# Changing a minibinder against a ricin B lectin domain

The starting design is an 86-residue minibinder modelled against a ricin B lectin domain-containing protein from Pseudonocardiaceae.

Target: MVGSRVKKVAAVLGAAALAAGGVAGSAASAEPGAEAVGFMLAANLNNRCLNIADANPYRGAMAHMWDCGGWAQQRWSWRGEQLVTDLDGGQCLDVRGANGDTGAAVGLYDCIDQPQQHWYWQGSELRNRINGKCLTVLAGNWWNGAAVVMWECVGAADQQWHTT

Starting design: MLHIHEFFDYKGKISKKDIKKMKKELKKLLKKYKKKLKGRLNYKLSDESLNIEITDPNISDENGDKYSPETIELQIEINKIFKKYF

In silico complex, binder last:
């Protein structure tokens, strides 16, 4: 099964290769010249989406939860382990201040290749390299505008995510 | 400065009697936290919805990179109240 080995390579490069499979052969391949539309990240808690508040494209913008609407402020693409927003300027999802503590806020910052912008899957958990903690809907709050934070991974639905 | 803006729409989701009870609990909680957050909590509480706006006053860092314990506590306590009714 070619897919198994390719999937492993794509998974190792998956964080990077959501941008085209990990080999810089884009010039040779004719299709899929269609740019992949950025994916949304929905919490298993309630299928609401990670959203950049007010569609603010600038550094310091806050991430929170909102009904999924397919808008640029809810769409992400992998660049290596970085999650790049579809908002203008292409900033990265970032643990604010590189703060390793429980309760650290999450938002946009200039894309810099540092651990606070490196995200990886562990099962359905989306974890950050800065602290090994889980992206979490604060307190499991299931309504629009709920804050997202870094929190100890405890296996609860408010720390479980899926792409959609 | 960390900012939370929340909206919970409960129009038609619970009885008028339960809305009255829930609002009483929420008012008590929100008044307490308006003091604890030194006025950086604003809210609109009605028979149909709760709107909350928090500007987190992380005293140790003017730009704030972590939600304060008071902000986290408020969010947990709102959840506890809502779980009684929803």
């Amino acid at each position: 099964m070619v897919g198994s080995r390719v999937k492993k390579v794509a998974a190792v490069l998956g964080a990077a290769a959501l941008a085209a499979g990990g080999v810089a052969g884009s010039a040779a391949s004719a299709e899929p010249g269609a740019e992949a539309v950025g994916f949304m990240l929905a919490a298993n808690l309630n299928n609401r989406c990670l959203n950049i508040a007010d569609a603010n494209p600038y550094r310091g913008a806050m991430a929170h939860m909102w009904d999924c609407g397919g808008w640029a402020q809810q769409r992400w693409s992998w660049r290596g382990e970085q999650l790049v927003t579809d908002l203008d300027g292409g900033q990265c999802l970032d643990v604010r201040g590189a703060n390793g503590d429980t309760g650290a806020a999450v938002g946009l910052y200039d894309c810099i290749d540092q651990p606070q912008q490196h995200w990886y899957w562990q099962g359905s958990e989306l974890r950050n390299r800065i602290n090994g903690k889980c992206l979490t809907v604060l307190a499991g709050n299931w309504w629009n505008g709920a804050a997202v934070v870094m929190w100890e991974c405890v296996g609860a639905a408010d720390q479980q995510w899926h792409t959609t | 400065m960390l900012h939370i803006h929340e909206f919970f729409d409960y129009k038609g989701k619970i009885s008028k009697k339960d809305i009255k009870k829930m609002k009483k609990e929420l008012k008590k909680l929100l008044k307490k936290y308006k003091k604890k957050l030194k006025g950086r909590l604003n809210y609109k509480l009605s028979d149909e919805s709760l709107n909350i706006e928090i500007t987190d006053p992380n005293i140790s860092d003017e730009n704030g990179d972590k939600y304060s314990p008071e902000t986290i506590e408020l969010q947990i306590e709102i959840n506890k109240i809502f779980k009684k009714y929803f």

The binder's first strand runs along target residues Trp142 to Ala147. A loop, binder positions 65 to 67, reaches target Arg96, Asp101 and Ala105, while the second helix covers target Leu138, Asn141 and nearby tryptophans.

All structures and binding effects here are computed, not measured. Each step makes changes to the parent sequence, the best design so far. Changed residues are always the binder's, and their contact partners the target's.

## Step 1

Q: Helix residue Ile72 rests against Leu138 and Trp151, while Ile76 grazes Ala139. Should we expect Ile72Leu with Ile76Trp to leave binding intact?

A: No, predicted binding falls sharply, and no reliable pose emerges. A reshaped side chain beside a bulky tryptophan may crowd this patch.

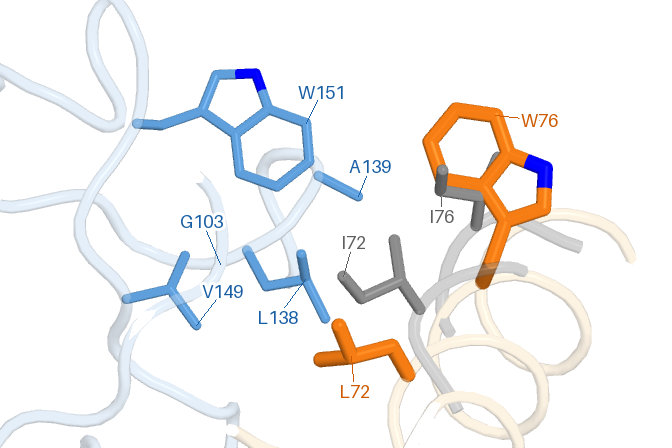
Ile72Leu and Ile76Trp near target Leu138, Ala139 and Trp151, with old side chains gray, new ones orange and target residues blue. In every panel, a dashed line is a polar contact in that particular model; a bond that most other predictions lack is treated as absent in the text.

## Step 2

Q: Strand residue Glu6 hydrogen-bonds to Trp143 and touches Gly145 and Ala146. Loop residue Tyr67 nestles among Met62, Ala105, Ala147 and Val149. Is Glu6Phe with Tyr67Phe a gain-of-binding variant?

A: No, it loses heavily in the prediction and has no dependable placement. Both changes strip away polar groups, so either could be responsible.

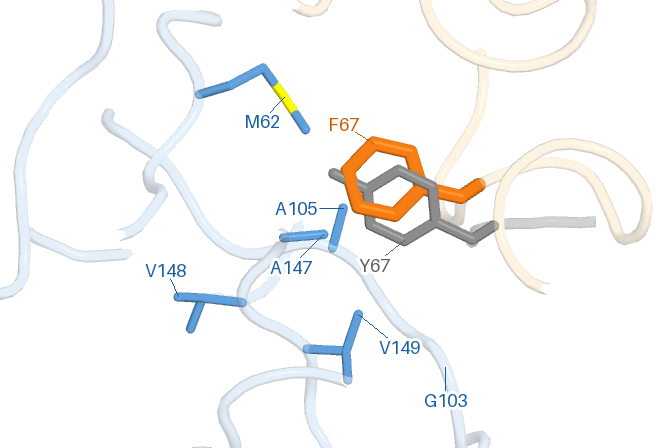
Tyr67Phe among target Met62, Ala105, Ala147 and Val149.

## Step 3

Q: Tyr67 also bonds backbone to backbone with Gly103, and helix residue Asn79 hydrogen-bonds to Asn141 and the Ala139 backbone. Does Tyr67Asn with Asn79Leu make a better binder?

A: No, a much poorer one is predicted, with its position unresolved. Asparagine probably underfills the tyrosine's site, and leucine's side chain cannot hydrogen-bond.

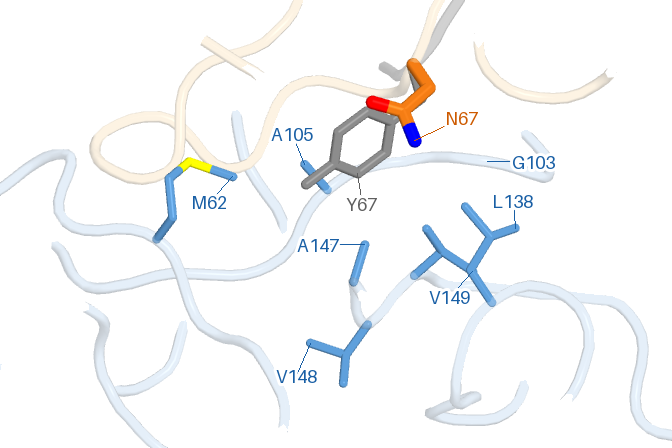
Tyr67Asn overlaid on the parent's pose, near target Met62, Ala105 and Val149.

## Step 4

Q: Tyr67 fills its largely nonpolar site, and helix residue Gln75 touches Leu138 and hydrogen-bonds to Asn141. Should Tyr67Ile with Gln75Leu alter binding?

A: Yes, much for the worse in the model, which finds no convincing pose. Hydrophobicity alone may not replace a phenol ring or an amide.

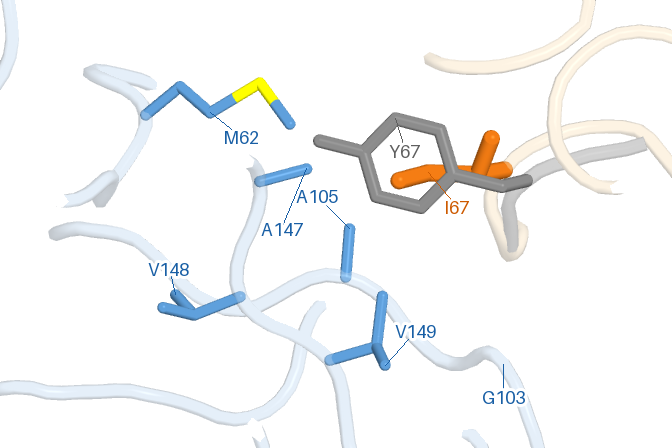
Tyr67Ile beside target Met62, Ala105, Ala147 and Val149.

## Step 5

Q: Glu6 bonds to Trp143, and neighboring Phe7 pairs its backbone with Asn144. Does Glu6Phe with Phe7Met gain binding?

A: No, it is predicted to lose binding. Met7 keeps the backbone pairing, but Phe6 merely leans on Trp143. Binder Gln75 gains a bond to the Ala147 backbone while Asn79 loses its bond to Asn141, suggesting the interface shifts.

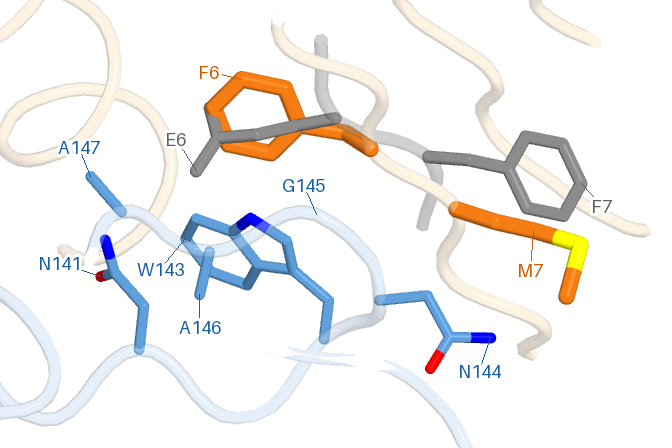
Glu6Phe and Phe7Met along target Trp143, Asn144 and Gly145.

## Step 6

Q: Alongside Glu6's bond to Trp143, loop residue Lys66 forms a salt bridge with Asp101. Does Glu6Gln with Lys66Thr improve on the parent sequence?

A: No, it is computed to be far poorer, without a trustworthy pose. Glutamine can still hydrogen-bond, so the loss of either charge may be what matters.

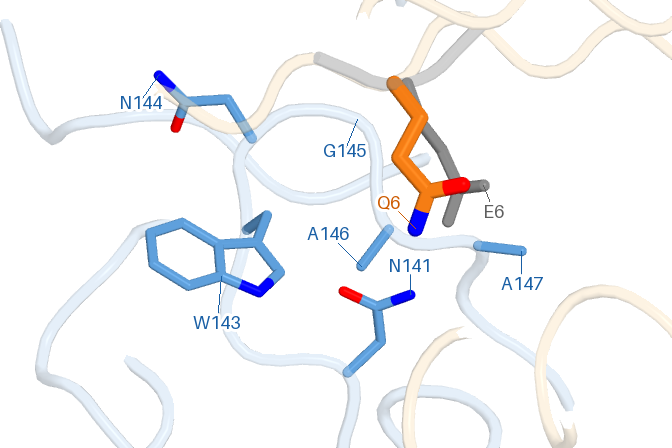
Glu6Gln near target Trp143, Gly145 and Ala146.

## Step 7

Q: Asn51, on the second strand, has no stable target contact, and Ile76 only brushes Ala139. Should we expect Asn51Gln with Ile76Tyr to alter binding?

A: Yes, for the better, by prediction. Tyr76 lies against Ala139 and Trp151, while Gln51 stays uninvolved. The ring plausibly covers surface that isoleucine cannot reach, though it is not tested alone. Both changes join the parent sequence.

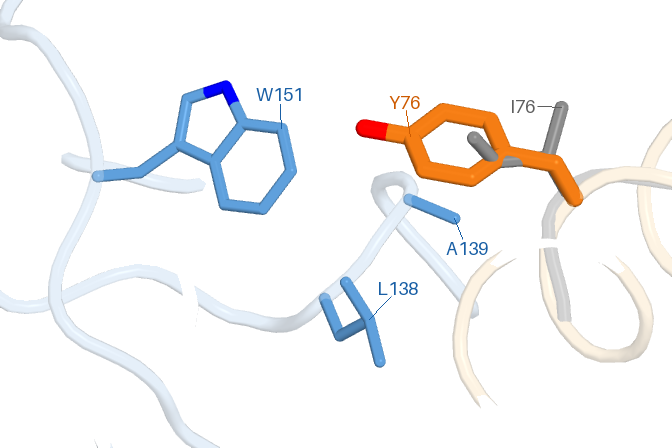
Ile76Tyr beside target Leu138, Ala139 and Trp151.

## Step 8

Q: Lys66 pairs with Asp101, and helix residue Ile78 sits against Trp143. Is Lys66Val with Ile78Tyr a gain-of-binding variant?

A: No, the model predicts a steep loss and cannot settle on a pose. Valine cannot form the salt bridge, and tyrosine may be too large at 78.

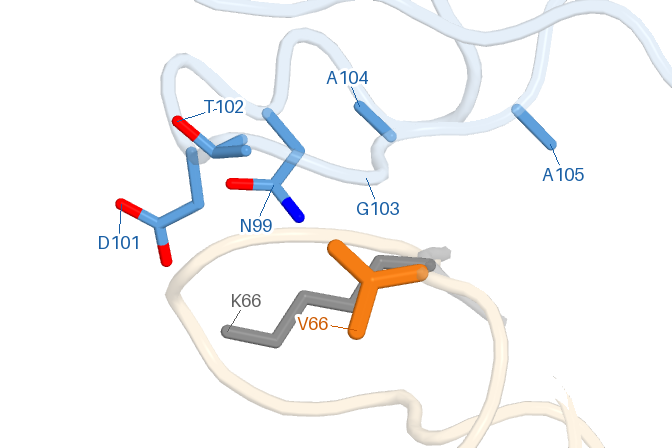
Lys66Val near target Asn99, Asp101 and Gly103.

## Step 9

Q: Strand residue His3 touches Met62, and Tyr76 covers Ala139 and Trp151. Is the His3Thr and Tyr76Ile version the better binder?

A: No, it is predicted to be much poorer. Thr3 hardly reaches Met62, and Ile76 loses Trp151. This supports the value of Tyr76, although His3 may also contribute.

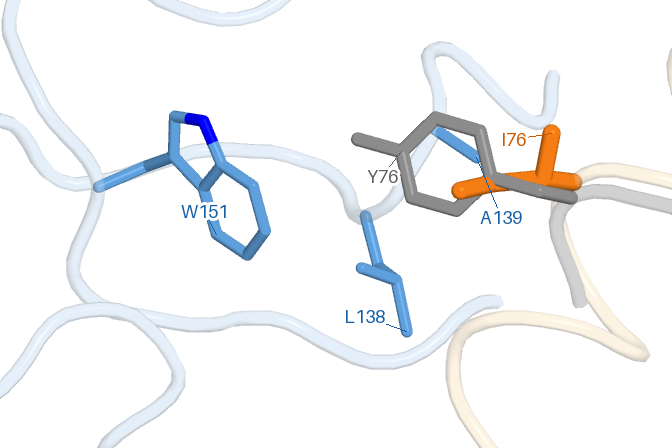
Tyr76Ile beside target Leu138, Ala139 and Trp151.

## Step 10

Q: Loop residue Lys44 makes no lasting target contact, while helix residue Phe82 meets Trp142 and Trp143. Should Lys44Pro with Phe82Leu leave binding intact, or change it?

A: Change it, with a predicted improvement. Leu82 keeps both tryptophans, and Pro44 gains no partner. The contacts do not explain the gain, though proline might stiffen its loop. Both changes carry forward.

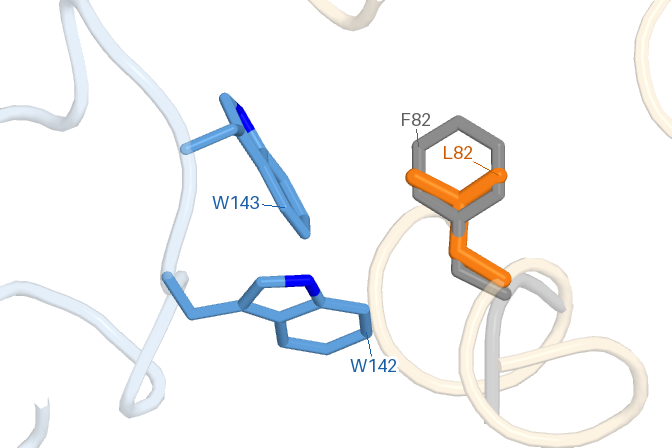
Phe82Leu against target Trp142 and Trp143.

## Step 11

Q: Strand residue Phe8 touches Trp142 and Trp143, while loop residue Asp61 has no consistent partner. Does Phe8Ile with Asp61Val gain binding?

A: Yes, it gains in the prediction. Ile8 touches only Trp143, Val61 has no steady contact, and binder His3 regains a Met62 contact lost in step 10. The cause is unclear from these small shifts. Both changes enter the parent sequence.

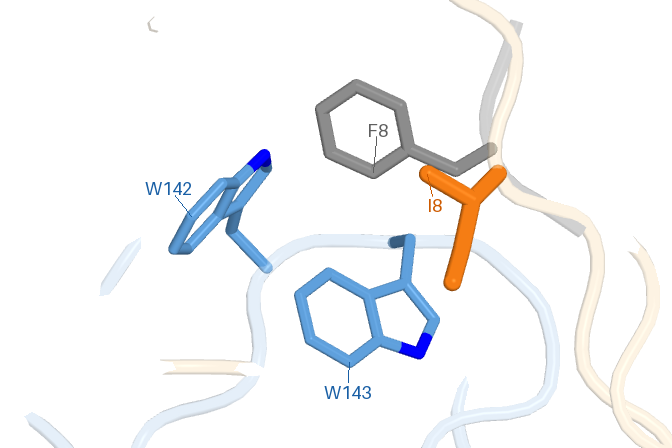
Phe8Ile beside target Trp142 and Trp143.

## Step 12

Q: Glu6 and Gln75 hydrogen-bond to Trp143 and Asn141, respectively. Does Glu6Phe with Gln75Ala make a better binder?

A: No, a far poorer one is expected. Phe6 moves onto Asn141, Ala75 just skims Ala139, and binder Asn79 also loses its Asn141 bond. The polar network around this target loop appears to unravel.

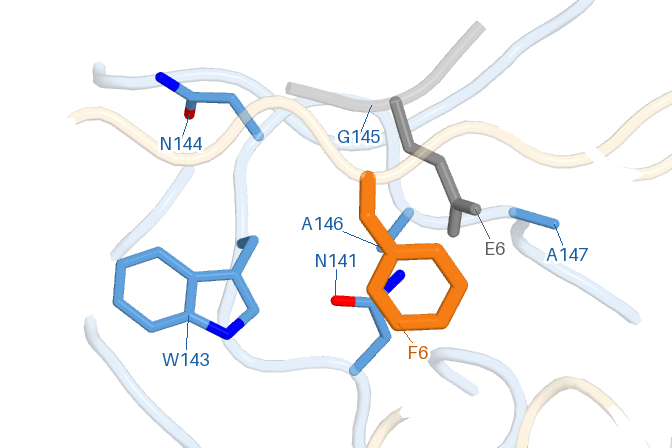
Glu6Phe near target Asn141, Trp143 and Gly145.

## Step 13

Q: Ile72 contacts Leu138 and Trp151, and Ile78 contacts Trp143. Should we expect Ile72Val with Ile78Leu to leave binding intact?

A: Yes, predicted binding is about the same. Val72 keeps only Trp151 and Leu78 scarcely meets Trp143, but a new bond from binder Gln75 to Asn141, involving backbone, may compensate. The parent sequence stays.

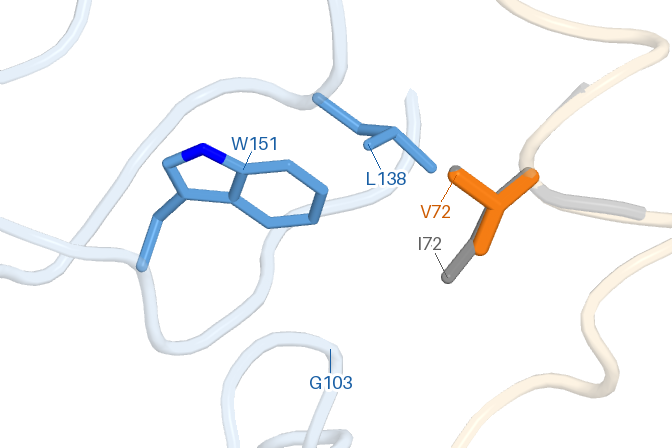
Ile72Val near target Leu138 and Trp151.

## Step 14

Q: Ile8 rests on Trp143, and Gln75 engages Leu138 and Asn141. Is Ile8Pro with Gln75Leu a gain-of-binding variant?

A: No, the computed loss is large. Leu75 keeps Leu138 but forfeits the hydrogen bond, and Pro8 loses its hold on the target. Binder Glu6's bond to Trp143 also disappears, perhaps because proline distorts the strand.

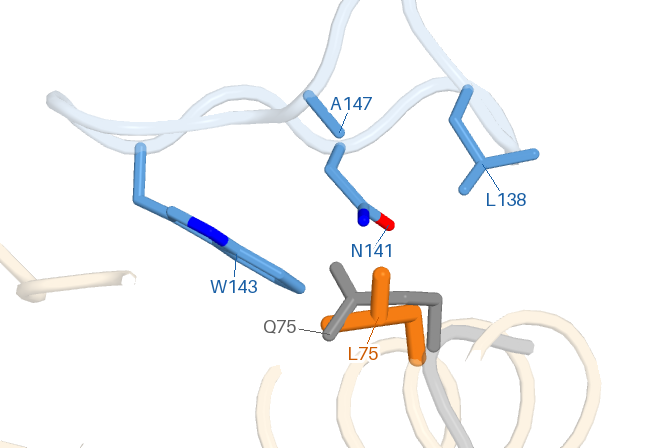
Gln75Leu near target Leu138 and Asn141.

## Step 15

Q: Glu6 bonds to Trp143, and Lys66 bridges to Asp101. Is the Glu6Leu and Lys66Met version better than the parent sequence?

A: No, it is modelled as much poorer. Leu6 still touches Trp143, and Met66 touches Asp101 and Gly103, but nonpolar contact apparently cannot replace the hydrogen bond and salt bridge.

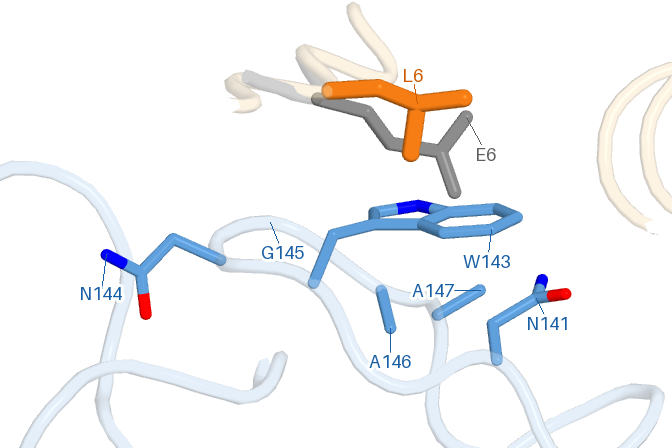
Glu6Leu beside target Trp143, Gly145 and Ala146.

## Step 16

Q: Ile72 sits on Leu138 and Trp151, and Leu82 on Trp142 and Trp143. Should Ile72Gln with Leu82Pro alter binding?

A: Yes, predicted binding drops severely, leaving no credible pose. Glutamine brings a polar group to a greasy patch, and proline probably disrupts the helix.

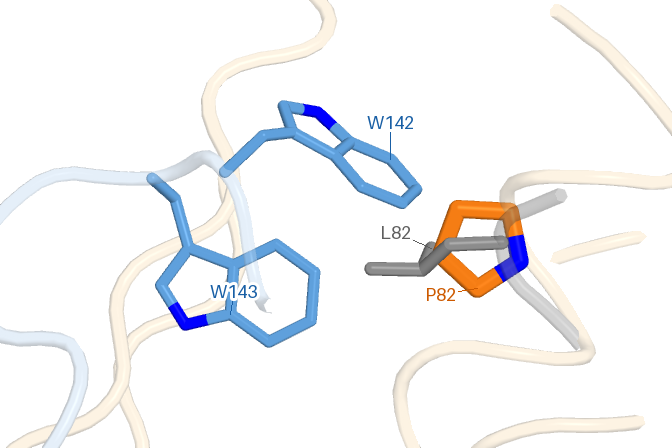
Leu82Pro overlaid on the parent's pose, beside target Trp142 and Trp143.

## What this target wants

The best design comes from step 11 and carries Phe8Ile, Lys44Pro, Asn51Gln, Asp61Val, Ile76Tyr and Phe82Leu. It is predicted to bind far better than the start, with a confidently modelled interface.

Final design: MLHIHEFIDYKGKISKKDIKKMKKELKKLLKKYKKKLKGRLNYPLSDESLQIEITDPNISVENGDKYSPETIELQYEINKILKKYF

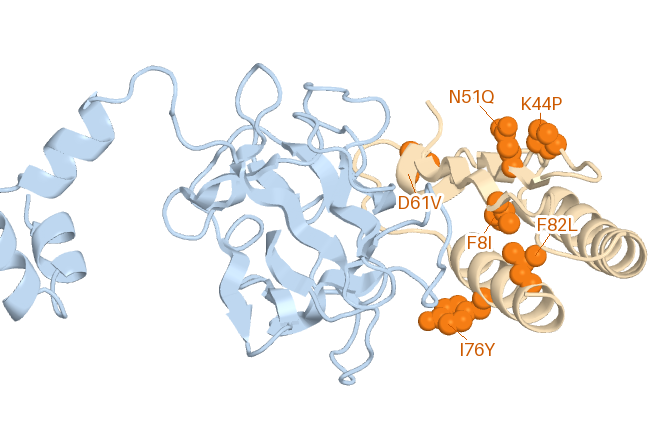
The final complex, with the target pale blue, the binder pale orange and side chains that differ from the start as orange spheres.

Because changes come in pairs, preferences at single positions are inferences. The predictions favor keeping the binder's polar anchors: Glu6 for target Trp143, Lys66 for Asp101, and the amides of Gln75 and Asn79 for Asn141. Backbone bonds from binder positions 7, 65 and 67 persist from start to finish.

They also favor tyrosine at binder position 67, between target Met62 and Val149, and at 76, against Ala139 and Trp151. Modest aliphatic side chains suit the other positions facing the target's tryptophans: isoleucine at 8, isoleucine or valine at 72, isoleucine or leucine at 78, and leucine at 82.

The predictions argue against trading polar anchors for hydrophobic residues, replacing Tyr67, adding bulk or polarity at 72 and 78, and putting proline in the contacting strand or helix.